User: Here is the target, a type II secretion system chaperone protein: MTQIYDASPKELAAMAQRYLRDGILSRATYCYERLMYLGCLRRTGYLRLALVYTKQGKDNAAERVLNRYRAIYKY

And here is the starting nanobody: QVQLQESGGGLVQAGGSLRLSCAASGHISSSYAIGWFRQAPGKEREFVGAIRWSDGSTSYADSVKDRFTISRDNAKNTVYLEMNNLKPEDTAVYYCAAGFELSPEYSNEDLVIYWGQGTQVTVSS

Modelled complex:
Amino acid sequence: MTQIYDASPKELAAMAQRYLRDGILSRATYCYERLMYLGCLRRTGYLRLALVYTKQGKDNAAERVLNRYRAIYKY
Amino acid sequence: QVQLQESGGGLVQAGGSLRLSCAASGHISSSYAIGWFRQAPGKEREFVGAIRWSDGSTSYADSVKDRFTISRDNAKNTVYLEMNNLKPEDTAVYYCAAGFELSPEYSNEDLVIYWGQGTQVTVSS
């Protein structure tokens, strides 16, 4: 069993999607935030993190992630 | 929180036209796109088209380009799908959808945040 702290970026991405599918939003958030900190969050990962924040009612956090997404992808 | 309600579905003859409406309740921030997906019997739900709330720009799936038009009424918080020259293969349940990025390139349904209940469109041959 891979622990979240020791997980590779690929493992973190797979875990994030499974947690999101299962509705475990806090763990999905941790995985996406970890990927972002490591510089390994891909384009759709930013959108999924914003979605996860939105589902948690964290609209300010969602907007901050979307602003970072737009800065990177010139949107 | 945004709630989406579709209306305007029904039965229409091939070659005919139909206009769907999607009324959104709540605040639609400039970060959203609102659009349409459809699901035909036995098929996966697919992107139809969307309008970006920030600038009103539209995008469409290739299969409906030139036949379908998306527009909005900001005062009524309503998005419209005008469908022309309808074909039997357009028969589907049409869903209004809201997400941060809805386009042919980023049209996975798992990027949709809010869904409507769906409205049936049936095109008879």

Where do they meet?

Reply: On a mostly helical face of the target. In the binder's CDR3, F100, L111 and I113 cover a patch that includes target L47, A50, L51 and L66, while Y106 and D110 engage target R43 and R48. Binder S31 reaches target E63 and R70, and binder R52 and E101 meet target Y75. Numbering is sequential along each chain, with no antibody scheme. The structures are modelled, so every binding effect is a prediction, not a measurement.

User: Is binding lost with S31->L?

Reply: No, it's predicted to be preserved. In CDR1, serine hydrogen-bonds to target E63 and R70. Leucine instead rests against both and L66, with a backbone hydrogen bond to R70, while binder E101 gains a salt bridge to target R43. The trade looks even, and S31 stays.

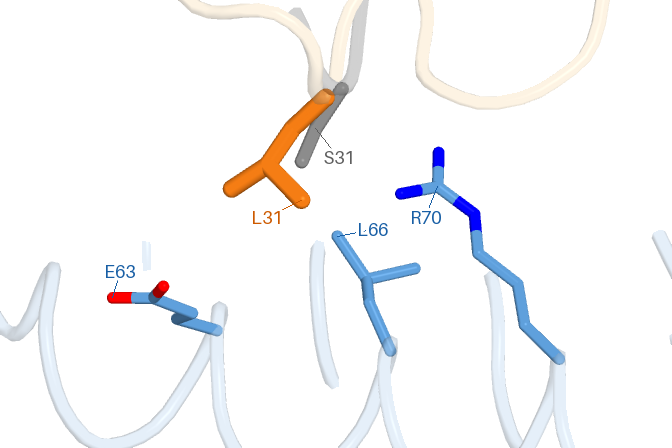
S31->L beside target E63, L66 and R70, with the old side chain gray, the new one orange and target residues blue. Here and below, any dashes link polar atoms that lie close in one sampled model; the text goes by what most predictions agree on, which may be fewer bonds.

User: Does the Y32->D variant still hold onto the target as well as before?

Reply: No, it's predicted to hold on far less well. This CDR1 tyrosine only grazes target T54, and the variant has no reliable pose, so contacts can't explain the loss. Y32 stays.

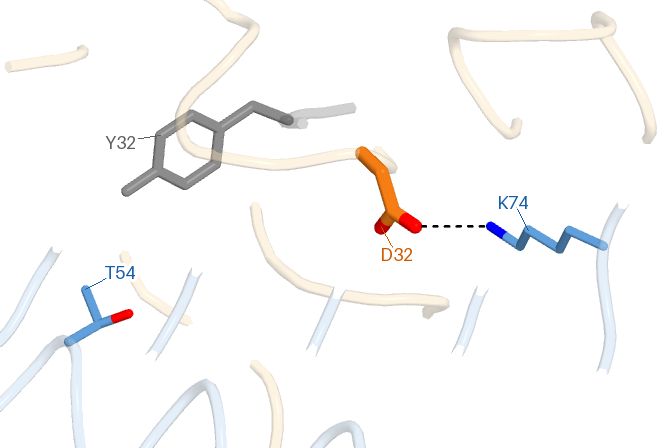
Y32->D with target T54 and K74.

User: I'm worried Y106->I might wreck binding. Should I be?

Reply: No, it's expected to enhance it. Tyrosine lies against target R43 and T44 and hydrogen-bonds to R43. Isoleucine keeps only the R43 packing, and binder E101 forms a salt bridge with that arginine. The same bridge appears with S31->L without a net gain, so the smaller side chain may itself fit better. This variant becomes the current lead.

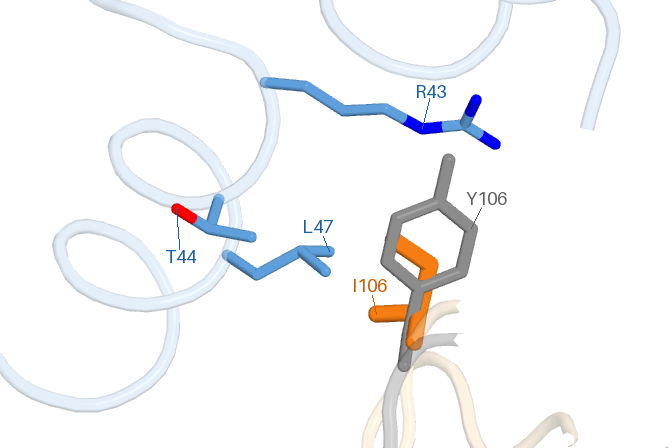
Y106->I with target R43, T44 and L47.

User: Is binding to the target worse or better with I113->L?

Reply: Neither; the prediction is about unchanged. Leucine keeps the contact with target L51 and adds T54, but binder L111 loses its packing against target L47. These may cancel, and I113 stays.

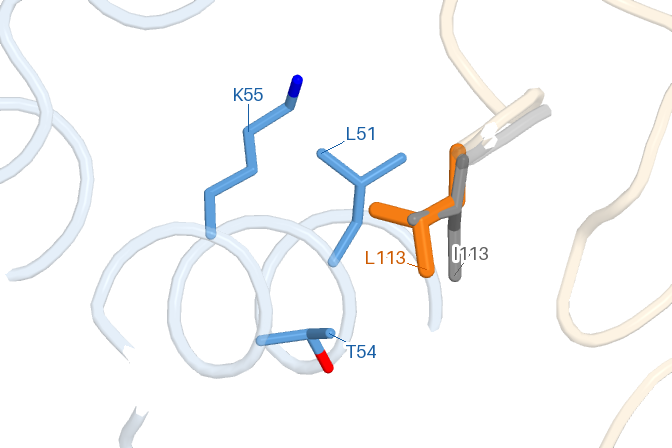
I113->L with target L51, T54 and K55.

User: What does Y32->H do to binding?

Reply: It weakens predicted binding. Tyrosine's light touch on target T54 gives way to no lasting contact, though binder E101 gains packing against target Y69. With aspartate also unfavorable, tyrosine may help support the binder's loops. It stays.

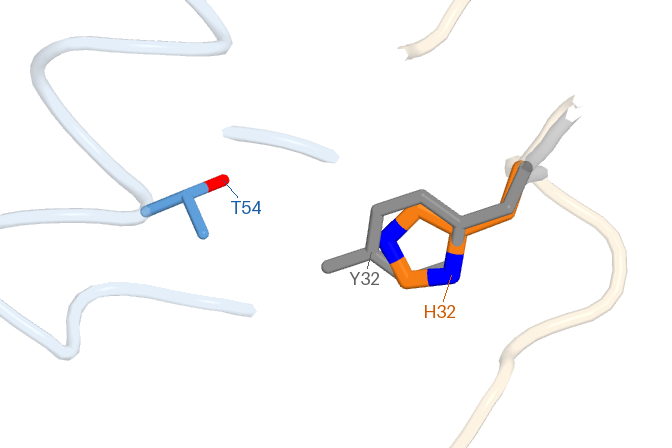
Y32->H near target T54.

User: Is binding lost with F100->D?

Reply: Yes, predicted binding declines sharply. Phenylalanine sits against target A50, T54 and L66, whereas the aspartate variant can't be placed with confidence. Burying a charge on this largely nonpolar patch is probably costly, and F100 stays.

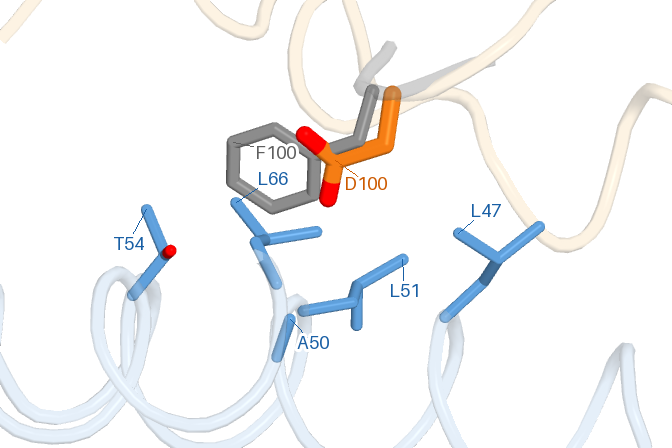
F100->D laid onto the earlier design's pose, with target L47, A50, L51, T54 and L66.

User: Does the S54->R variant hold on as well as before?

Reply: Yes, and it's predicted to hold even better. This CDR2 serine makes no consistent contact, while arginine comes close to target R70. Like charges normally repel, so that proximity doesn't explain the gain. R54 joins I106 in the current lead.

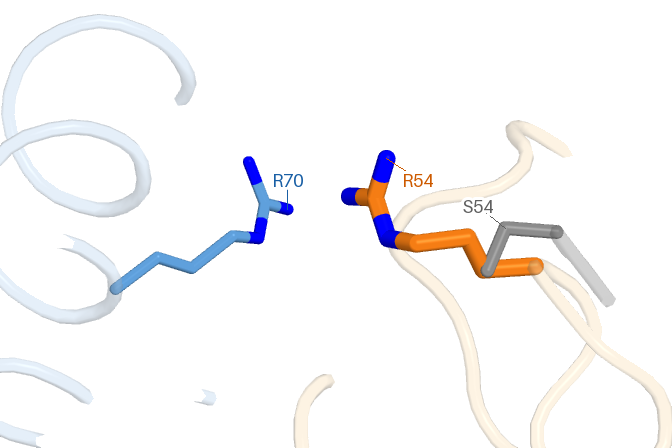
S54->R near target R70.

User: Should I worry that R54->G might wreck binding?

Reply: Yes, binding is predicted to worsen. Glycine removes the like charge near target R70 but makes no stable contact. A long side chain may be worth more than the repulsion costs, or glycine may loosen the loop. R54 stays.

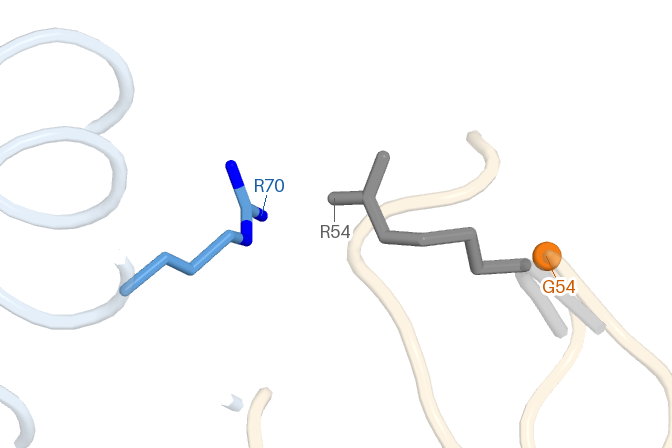
R54->G near target R70.

User: Is binding worse or better with E101->H?

Reply: Better, by prediction. In the current lead, this CDR3 glutamate forms a salt bridge with target R43, lies against L47 and Y75, and hydrogen-bonds to Y69. Histidine gives up the bridge, keeps the rest and adds packing against Y69. Binder R52 also gains a hydrogen bond to the backbone of target Y75. A compact polar ring seems to suit these tyrosines, and H101 is carried forward.

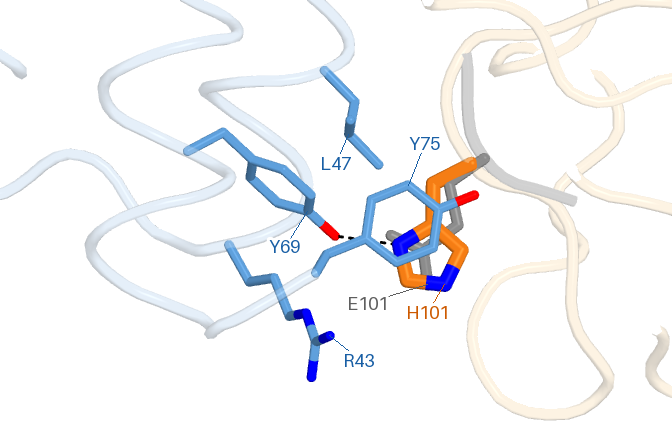
E101->H with target R43, L47, Y69 and Y75.

User: What does I113->L do to binding in this new background?

Reply: Nothing notable; predicted binding holds steady. Isoleucine contacts target L51, and leucine extends that to T54 and K55. The wider contact brings no evident benefit, so I113 stays.

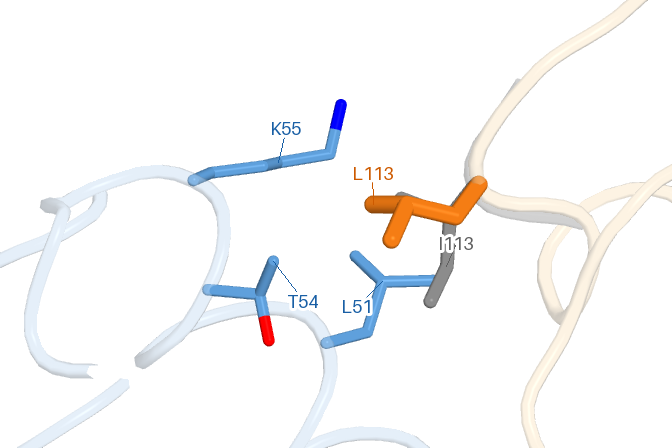
I113->L beside target L51, T54 and K55.

User: Is binding lost with N108->S?

Reply: No, it's expected to be preserved. Either side chain only brushes target R48, suggesting this CDR3 position contributes little. The current lead keeps N108.

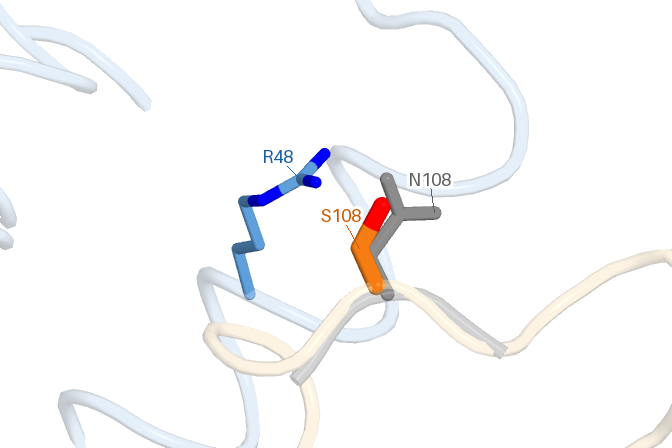
N108->S near target R48.

User: Does the S31->T variant still hold on as well?

Reply: No, it's predicted to hold on less well. Serine's hydrogen bond to target E63 is replaced by packing against L66. Leucine also loses that bond in the starting background, but its broader contacts may compensate where threonine's don't. S31 stays.

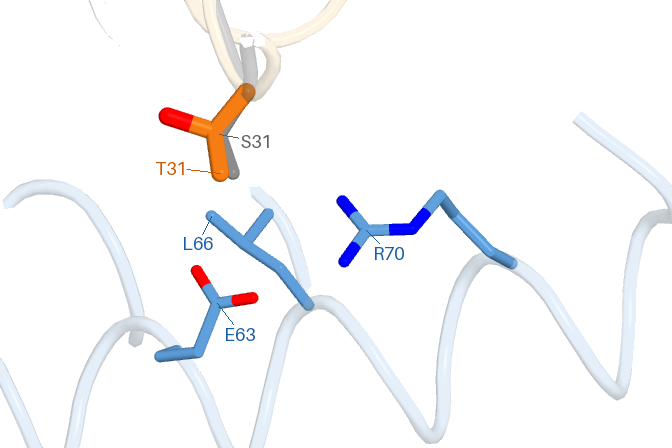
S31->T with target E63, L66 and R70.

User: I'm worried about F100->I. Should I be?

Reply: Yes, binding is predicted to worsen greatly. Isoleucine still meets target A50 and L66 and adds L51, while binder I106 and I113 pick up target L47 and T54, respectively. These contacts don't account for the drop. Taken with aspartate, it suggests the patch needs the broad, flat ring, and F100 stays.

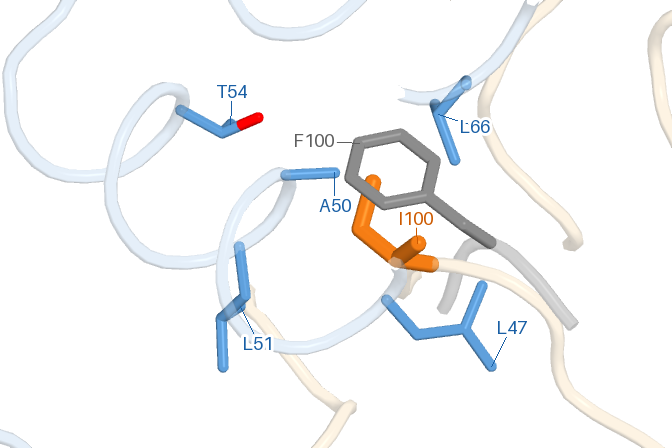
F100->I with target L47, A50, L51, T54 and L66.

User: Is binding worse or better with H101->W?

Reply: Far worse, in the prediction. Tryptophan loses histidine's hydrogen bond and packing with target Y69 and only skims L47 and Y75. Binder R52 loses its bond to the target Y75 backbone, and binder I106 leaves target R43, although binder F100 gains target L51. The ring is probably too bulky, and H101 stays.

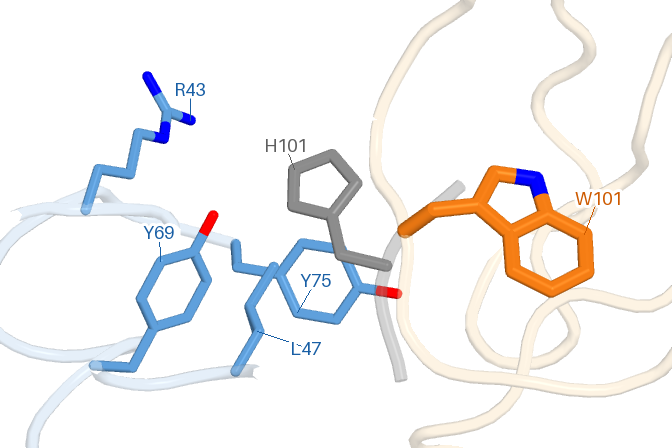
H101->W with target R43, L47, Y69 and Y75.

User: What does H101->Y do to binding?

Reply: It greatly weakens predicted binding. Tyrosine keeps the packing against target L47 and Y75 but loses hold of Y69, and binder R52 again loses its backbone partner. Aromatic character alone seems insufficient; histidine's size and hydrogen-bond geometry likely matter. H101 stays.

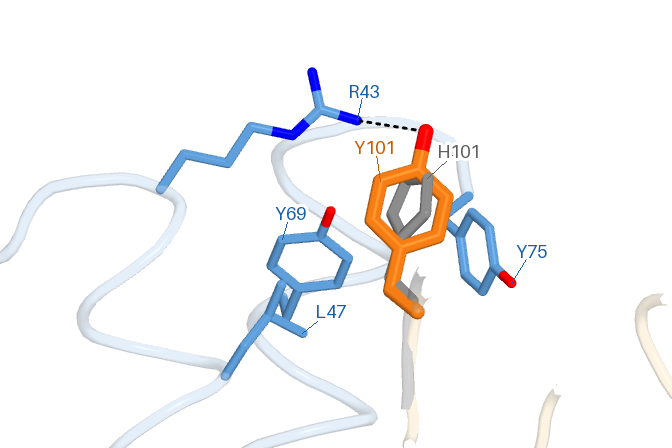
H101->Y with target R43, L47, Y69 and Y75.

User: Is binding lost with R54->M?

Reply: No, it's predicted to be preserved. In the current lead, arginine lies against target R70 despite their like charges, and neutral methionine does so too. With serine and glycine both faring worse than arginine, reach appears to matter more than charge. R54 stays.

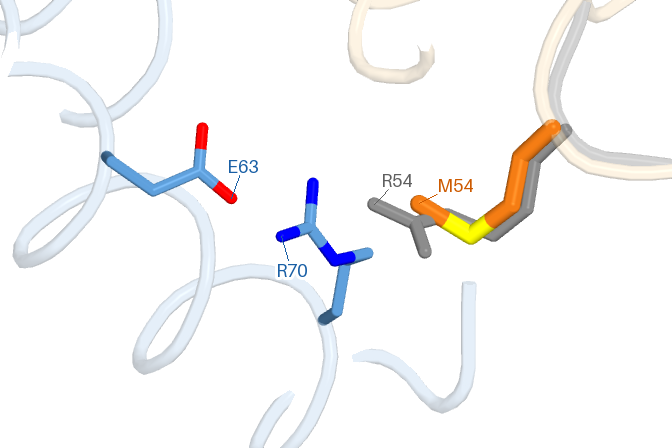
R54->M with target E63 and R70.

User: Which design comes out best, and what does this target want?

Reply: The best carries the mutations S54->R + E101->H + Y106->I. It is predicted to bind far better than the start, with a confidently modelled interface.

Its sequence is: QVQLQESGGGLVQAGGSLRLSCAASGHISSSYAIGWFRQAPGKEREFVGAIRWRDGSTSYADSVKDRFTISRDNAKNTVYLEMNNLKPEDTAVYYCAAGFHLSPEISNEDLVIYWGQGTQVTVSS

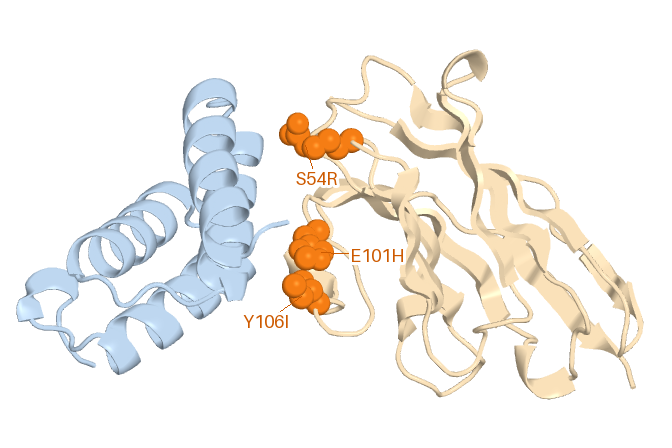
The whole final complex, target pale blue and binder pale orange, with the side chains from S54->R + E101->H + Y106->I as orange spheres.

The predictions favor an interface carried by CDR3. They call for phenylalanine at binder position 100 against target A50 and L66, and a compact, hydrogen-bonding histidine at 101 among target L47, Y69 and Y75. At 106, isoleucine is preferred to tyrosine beside target R43, while either isoleucine or leucine at 113 covers target L51. Binder L111 adds packing, D110 pairs with target R48 and R52 holds target Y75, though no variant tests those three.

Outside CDR3, the predictions favor a long side chain at binder position 54 that reaches target R70, serine at 31 for target E63, with leucine tolerated, and tyrosine at 32 despite its slight contact. They argue against aspartate or isoleucine at 100, larger rings at 101, serine or glycine at 54, threonine at 31, and aspartate or histidine at 32. Touching more of the target doesn't by itself improve predicted binding.